Designing a minibinder for a Nitrosotalea Roadblock/LAMTOR2 protein

A leucine sits amid the charged side chains of a helix in the target, a Roadblock/LAMTOR2 domain-containing protein from Nitrosotalea. Facing it is a 64-residue minibinder. The structures here are computed rather than measured, so every effect on binding is a prediction.

Target: MNLEKICDEIMKSDGEITLVAVSYRADYSFKEREGIKSLQTKEEIEKSLADASLRWVTRRSHRTLGEPLYAMAKYEKAKRITAPLGRYGIILCAVLPNSDAEKIATKIIKLAKKYSDS

Starting binder: GFEDLSKEDQAEVERYVRRIAEMILNHDPEPEIFALWNELVSKFPSVGAVALRWMVMQAVDALS

Predicted structure:
């Protein structure tokens, strides 16, 4: 799986995305939008990805509401979107604070479906 | 990375990973799981959080 290419495609899908981070198994990649001041170090981005992946495992264990589709956290300076990437991966995006996170999450989920984890 | 750790440290990482996986499968409170997870990540920064998370995920699958 080409994680750099996935980051590029997700970043291109919506101009309000400021950070794309993806993990698959033990690997990860991220891309920051050019011309926007970074809010996180590389180490902080890796930890955020790993944390989001761990939370996703717990959400999947609660089947009462069906399968989880995406998660969103709203901050003063950004919104964070978490979505699955195949069986063993996670997508974590930061978007501008006034973005329509559900619309962007829908685009991310559609893009992620193109990738097989067989 | 993990392969560069001493055998003693590798065993300690594996003990953390197993315990975290057990807590997840037991539906323990998320704050307790993350307290142990944060301890693991901070103690072994040379492994990296994404790699450690992959190890936890594999342990969850193995214990399921």
């Amino acid at each position: 799986m080409n994680l750099e290419k996935i980051c590029d495609e997700i970043m291109k899908s919506d101009g309000e995305i400021t950070l794309v981070a993806v993990s698959y198994r033990a690997d990860y990649s991220f891309k920051e939008r050019e011309g926007i001041k970074s809010l996180q170090t590389k180490e902080e981005i890796e930890k955020s990805l790993a944390d989001a992946s761990l939370r996703w495992v717990t959400r999947r264990s609660h089947r009462t509401l069906g399968e989880p589709l995406y998660a969103m956290a709203k901050y003063e300076k950004a919104k964070r979107i978490t979505a699955p990437l195949g069986r063993y991966g996670i997508i974590l995006c930061a978007v501008l604070p006034n973005s329509d996170a559900e619309k962007i999450a829908t685009k991310i989920i559609k893009l992620a479906k193109k990738y097989s984890d067989s | 990375g993990f392969e560069d750790l001493s055998k003693e440290d590798q065993a300690e990482v594996e003990r953390y990973v197993r315990r975290i996986a057990e807590m997840i499968l037991n539906h323990d409170p998320e704050p307790e799981i993350f307290a142990l997870w944060n301890e693991l990540v901070s103690k072994f920064p040379s492994v990296g959080a994404v790699a450690l998370r992959w190890m936890v995920m594999q342990a969850v699958d193995a214990l399921s």

That leucine is target Leu54, touched by Phe34 and Trp37 from the binder's second helix and Val56 from its third. Substitutions always refer to the binder, and each mutant is built from and compared with the current lead, initially the starting design.

What does E30L+V50S do?

Result: Computed binding is about the same, and the current lead stays. In helix 2, binder position 30 trades contact with target Arg55 for target Thr58. In helix 3, the serine keeps valine's contacts with target Tyr28 and Glu46 and hydrogen-bonds to the backbone of target Ala26, perhaps offsetting the lost nonpolar surface.

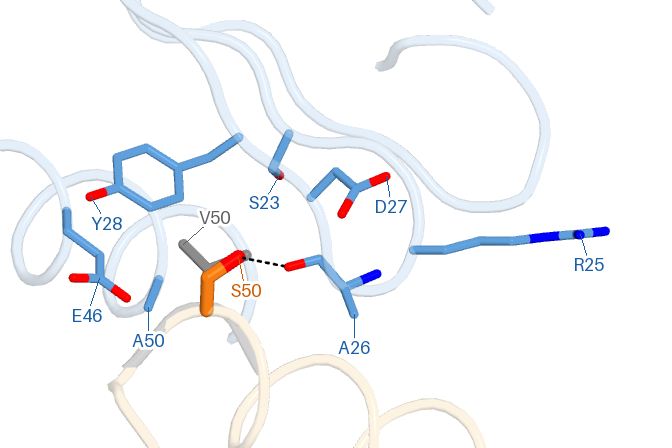
V50S is shown with the old side chain in gray, the new in orange, and target residues including Ala26, Tyr28 and Glu46 in blue. Only one of the repeated predictions is pictured each time, with dashes for its possible hydrogen bonds; the text goes by what most predictions agree on, which may be fewer bonds.

How does E30A+F34A fare?

Result: Predicted affinity is far lower. The binder's phenylalanine lies against target Asp51, Leu54 and Arg55, and its glutamate against that same arginine. Neither alanine keeps a lasting contact. Lost packing is the likely cause, though the two effects cannot be separated.

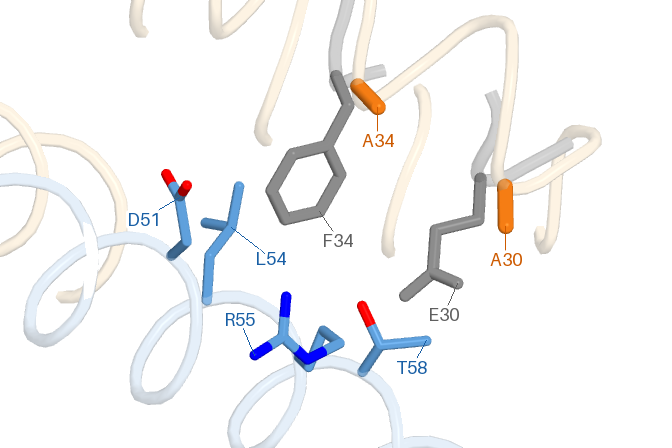
E30A+F34A appears beside target Asp51, Leu54, Arg55 and Thr58.

What follows from V50R+V56I, both in helix 3?

Result: Computed binding goes down. Both new side chains keep their predecessors' neighbors, but the backbone hydrogen bonds from binder positions 49 and 50 to target Glu46 disappear, as does the bond from binder Arg53 to target Ser23. The added bulk may unseat this end of the helix.

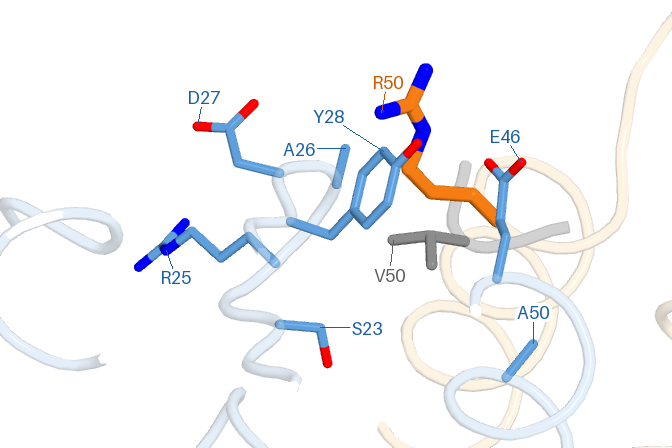
V50R is drawn with target Ser23, Ala26, Tyr28 and Glu46.

How does E30V+F34L compare with the current lead?

Result: Computed binding drops sharply. The valine leaves target Arg55 and only grazes target Thr58, while the leucine hardly reaches target Leu54 and Arg55. Though hydrophobic, leucine lacks the broad face of a ring, which this patch may need.

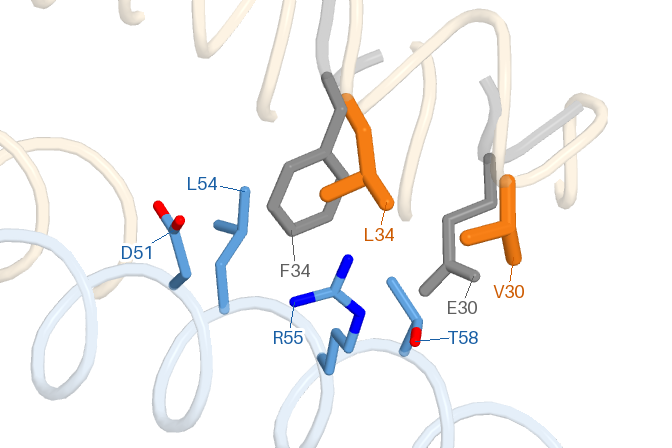
E30V+F34L is shown against target Asp51, Leu54, Arg55 and Thr58.

What is the effect of F34R+V41I, both in helix 2?

Result: Predicted affinity is much lower. The isoleucine touches target Lys47 as valine does, although binder Ala49 loses that contact. The arginine gives up the ring's packing and puts a positive charge near target Arg55, so repulsion plausibly contributes.

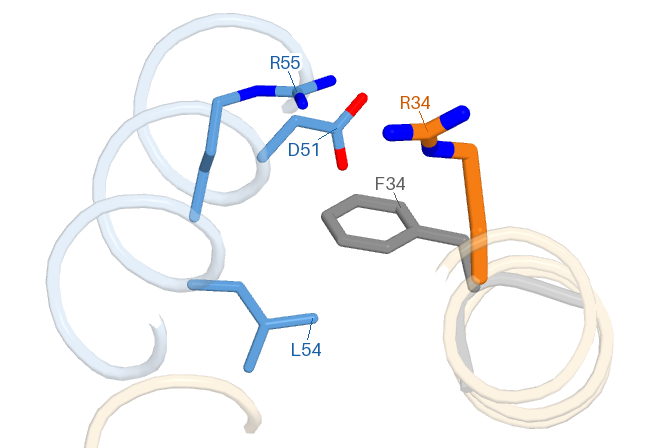
F34R appears with target Asp51, Leu54 and Arg55.

What happens with H27N+I33P?

Result: Computed binding falls a long way. The contacts do not explain it: binder loop position 27 swaps a faint touch on target Ser61 for one on target His62, and binder position 33 has no stable contact either way. Proline lacks a backbone amide hydrogen and may distort helix 2.

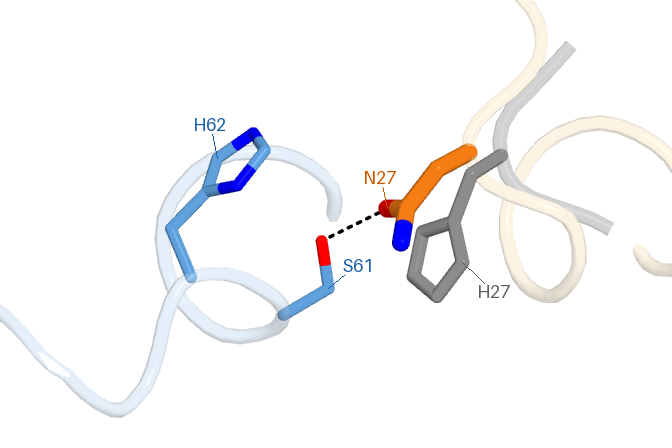
H27N is drawn near target Ser61 and His62.

Where does F34H+V56P leave the design?

Result: Its predicted affinity is far lower. The histidine still meets target Leu54 and Arg55 but not Asp51, and the proline leaves target Leu54 to skim target Val57. Binder Trp37 and Asn38 lose their hydrogen bonds to target Asp51 and Lys47. New contacts elsewhere on helix 3 suggest a shifted fit, possibly caused by the proline.

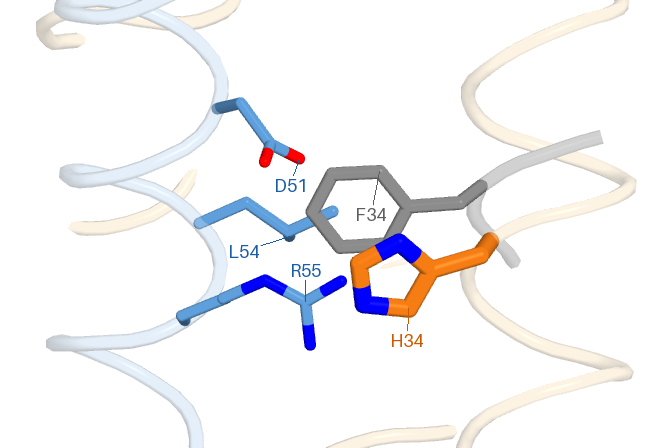
F34H is shown beside target Asp51, Leu54 and Arg55.

What comes of F34E+V56Y?

Result: Computed binding goes down steeply. The tyrosine stays on target Leu54 and adds a hydrogen bond to its backbone, but the glutamate scarcely touches the patch that phenylalanine covers, forming no salt bridge with target Arg55. Binder Arg53 also loses its bond to target Ser23. A complementary charge seems a poor replacement for ring packing.

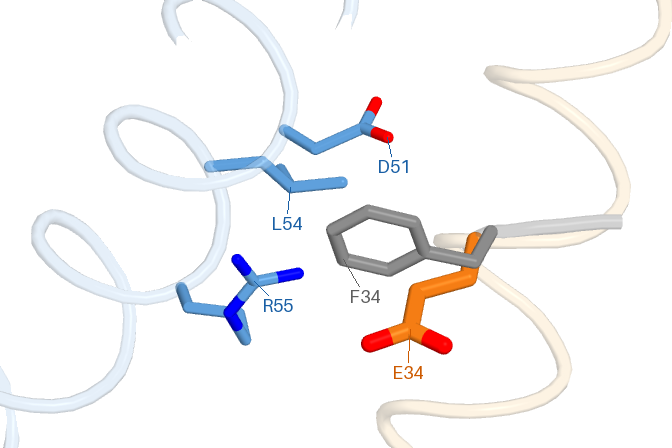
F34E is pictured with target Asp51, Leu54 and Arg55.

How does the design respond to F34Y+D61S?

Result: Predicted affinity is lower. The tyrosine keeps a ring on target Leu54 and Arg55 and hydrogen-bonds to the latter's backbone, but loses target Asp51. The serine in helix 3 gives up a marginal contact with target Tyr88. Retaining a six-membered ring may explain why this loss is milder than earlier ones involving binder Phe34.

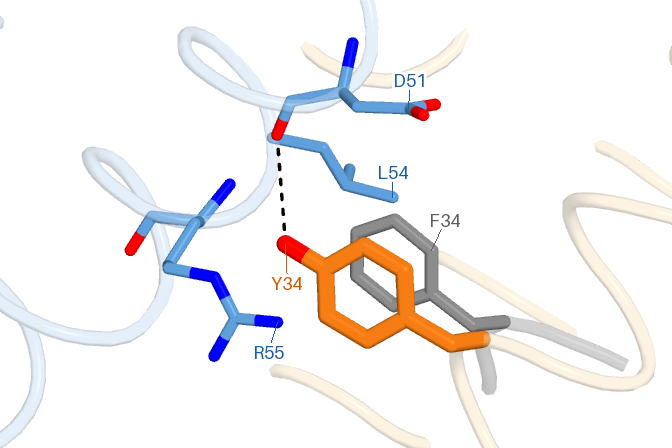
F34Y appears next to target Asp51, Leu54 and Arg55.

What does I24A+A49G change?

Result: Computed binding goes far down. In helix 1, the alanine loses isoleucine's packing against target Val57. In helix 3, the glycine keeps the backbone hydrogen bond to target Glu46 but has no side chain to rest on that residue or target Lys47. Both remove nonpolar surface, and glycine may also loosen the helix.

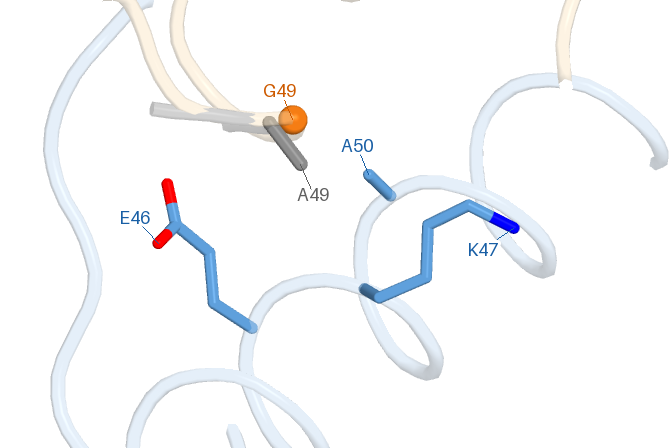
A49G is shown with target Glu46, Lys47 and Ala50.

How does W54F+M57I, in helix 3, fare?

Result: Predicted affinity is higher, and this mutant becomes the current lead. The phenylalanine covers target Arg25, Ala26 and Tyr88 as tryptophan does. The isoleucine keeps methionine's contact with target Tyr88 and adds target Val57. Binder Asp61 gains a salt bridge to target Arg87, and binder His27 settles against target Ser61. The more compact pair may let the helix sit closer, but neither substitution can be credited alone.

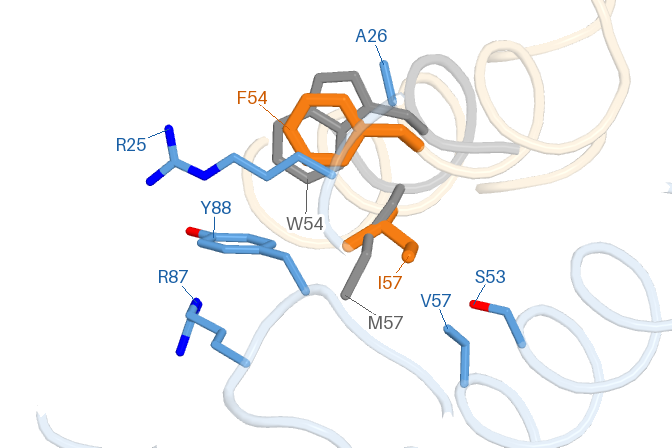
W54F+M57I is drawn among target Arg25, Ala26, Val57, Arg87 and Tyr88.

What happens when I24V+D61E is added?

Result: Computed binding is essentially unchanged, so neither substitution is kept. The valine touches target Val57 and Thr58 just as isoleucine does in the current lead. The glutamate preserves the bridge to target Arg87 and adds packing and a hydrogen bond with target Tyr88, while binder Val56 loses target Leu54. Gains and losses may cancel.

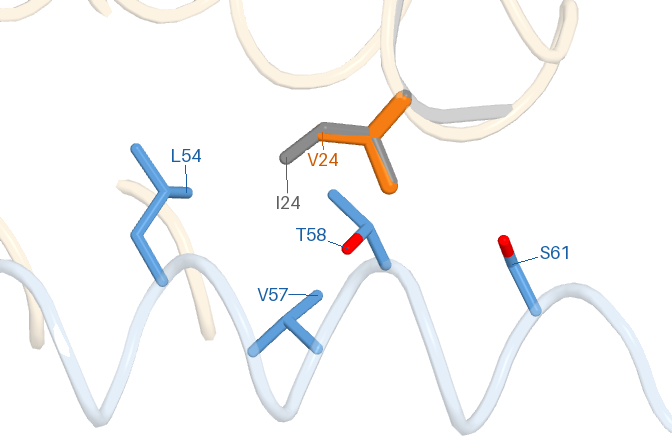
I24V appears with target Leu54, Val57, Thr58 and Ser61.

What is the outcome of E30K+A49L?

Result: Predicted affinity is much lower. The lysine replaces a hydrogen bond to target Thr58 with a positive charge near target Arg59. The leucine keeps alanine's packing partners and adds target Ala50, but binder positions 49 and 50 lose their backbone bonds to target Glu46. Repulsion, crowding or both could be responsible.

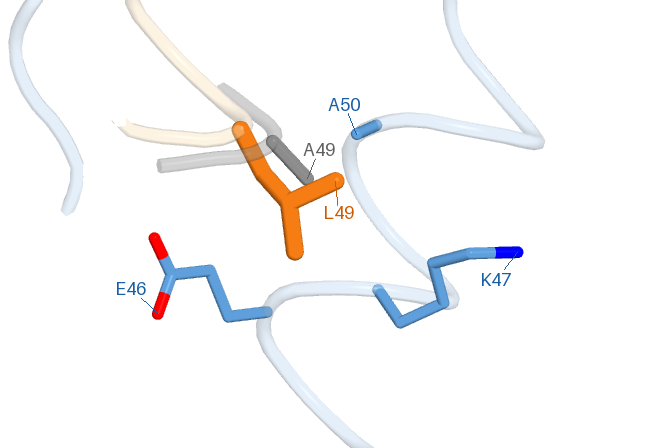
A49L is pictured beside target Glu46, Lys47 and Ala50.

What does R53Y+V56Y do in helix 3?

Result: Computed binding drops heavily. Binder Arg53 hydrogen-bonds to target Ser23, Ser53 and the Arg25 backbone, whereas its replacement merely rests against target Ser53. The tyrosine at binder position 56 finds no partner beyond target Leu54. Two large rings may fit poorly here, with little to repay the lost bonds.

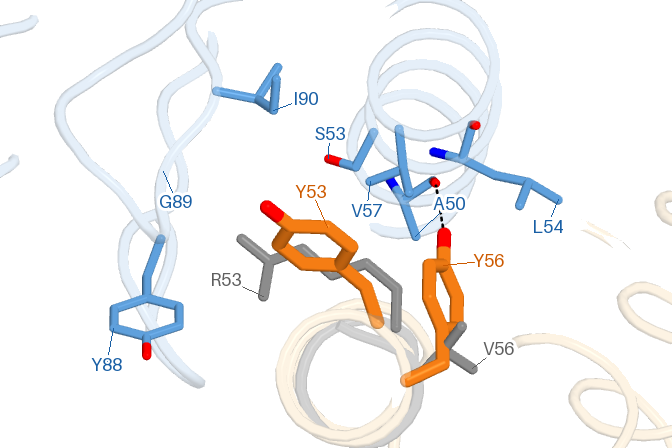
R53Y+V56Y is shown among target Ala50, Ser53, Leu54, Val57 and Tyr88.

How does F34L+V56I compare?

Result: Predicted affinity is lower. The isoleucine preserves valine's contact with target Leu54, while the leucine again only brushes target Leu54 and Arg55. The missing ring is the likelier cause, although V56I also appears in an earlier losing mutant.

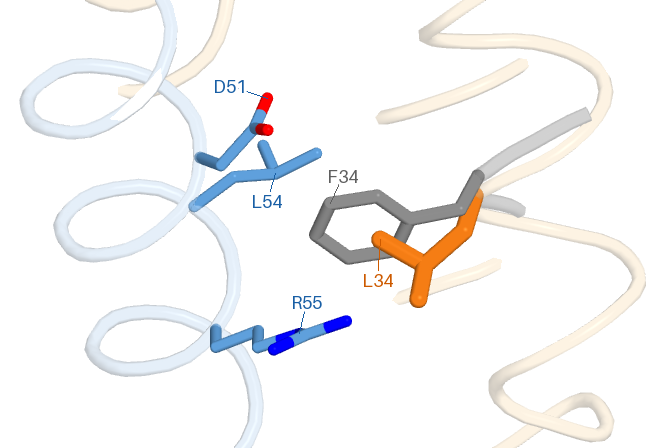
F34L is drawn against target Asp51, Leu54 and Arg55.

What follows from V50I+R53V?

Result: Computed binding goes up, and both substitutions join the current lead. The isoleucine leaves target Glu46, keeps target Ala26 and Tyr28, and adds target Ser23, Leu49 and Ala50. The valine sheds arginine's hydrogen bonds but lies against target Ala50, Ser53 and Leu54. Binder His27 and Ala49 lose some of their earlier packing. Burying a charge costs favorable interactions with water, so a snug nonpolar pair may be worth more than the polar network it replaces.

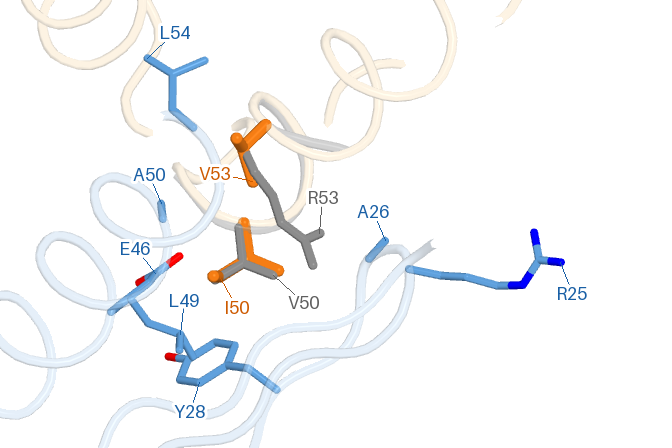
V50I+R53V appears with target Ala26, Tyr28, Glu46, Leu49, Ala50 and Leu54.

What is the effect of E30Q+A49V?

Result: Predicted affinity holds about level, and the current lead stands. Binder Glu30, now in a salt bridge with target Arg55, gives way to a glutamine that hydrogen-bonds to target Thr58. The valine firms up alanine's light contacts with target Glu46, Lys47 and Ala50. The effects may be small or may offset each other.

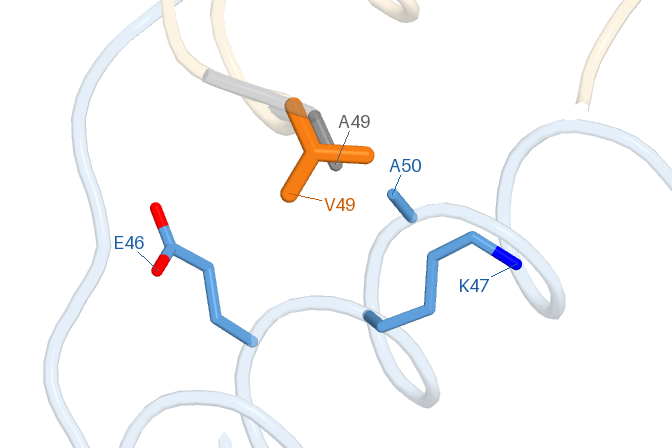
A49V is shown near target Glu46, Lys47 and Ala50.

What comes of H27S+W37Y?

Result: Computed binding stays much the same, and the mutant is not carried forward. The serine keeps histidine's hydrogen bond to target His62 without its packing. The tyrosine holds target Leu54 but loses target Ala50 and the bond to target Asp51, which suggests that bond is dispensable. Binder Ile33 picks up target Leu54, while binder Val41 leaves target Lys47.

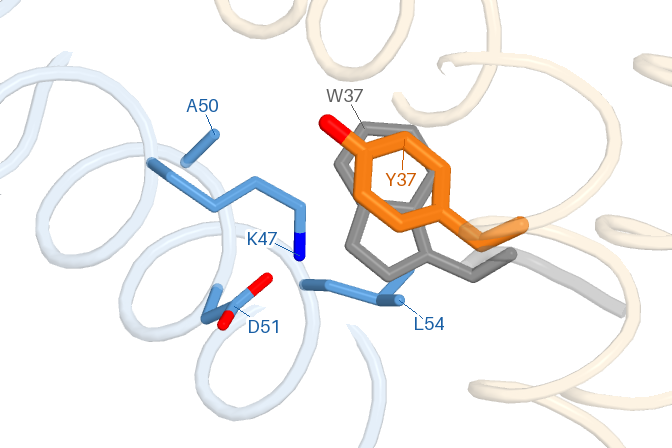
W37Y is pictured with target Lys47, Ala50, Asp51 and Leu54.

The best design overall carries V50I+R53V+W54F+M57I. Its predicted affinity is far higher than that of the start, and its interface is modeled with confidence.

Final binder: GFEDLSKEDQAEVERYVRRIAEMILNHDPEPEIFALWNELVSKFPSVGAIALVFMVIQAVDALS

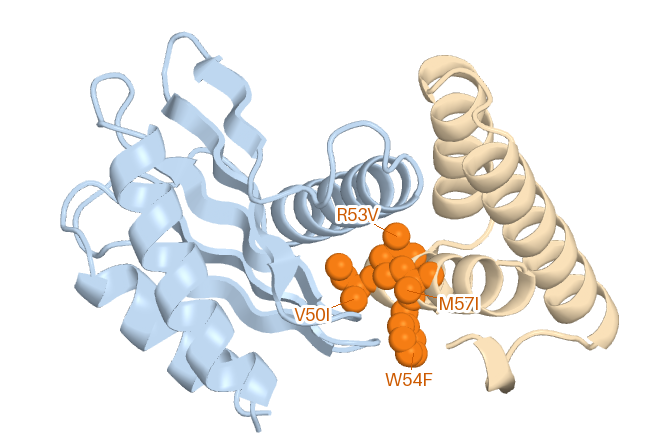
The final complex shows the target in pale blue and the binder in pale orange, with the V50I+R53V+W54F+M57I side chains as orange spheres.

For this target, the predictions favor a closely fitted nonpolar face on binder helix 3. Binder Ile50 sits among target Ala26, Tyr28 and Leu49, and binder Val53 lies against the target helix. Binder Phe54 covers target Arg25, Ala26 and Tyr88, while binder Ile57 spans target Val57 and Tyr88. These residues arrive in pairs, so their individual shares are unknown.

On helix 2, the predictions favor binder Phe34 over target Asp51, Leu54 and Arg55. Every mutant that replaces it has lower predicted affinity, although each carries a second substitution. An aromatic residue at binder position 37 suits target Leu54, and isoleucine or valine at binder position 24 suits target Val57. Around this core, binder Asn38 meets target Lys47 and an acid at binder position 61 pairs with target Arg87, while binder positions 27 and 30 accept some variety.

The modeled losses argue against helical prolines, positive charges near target Arg55 or Arg59, and trimming packed side chains to alanine or glycine. They also suggest avoiding leucine at binder position 49, arginine at 50 and tyrosine at 53 or 56, all places where the predictions favor compact side chains.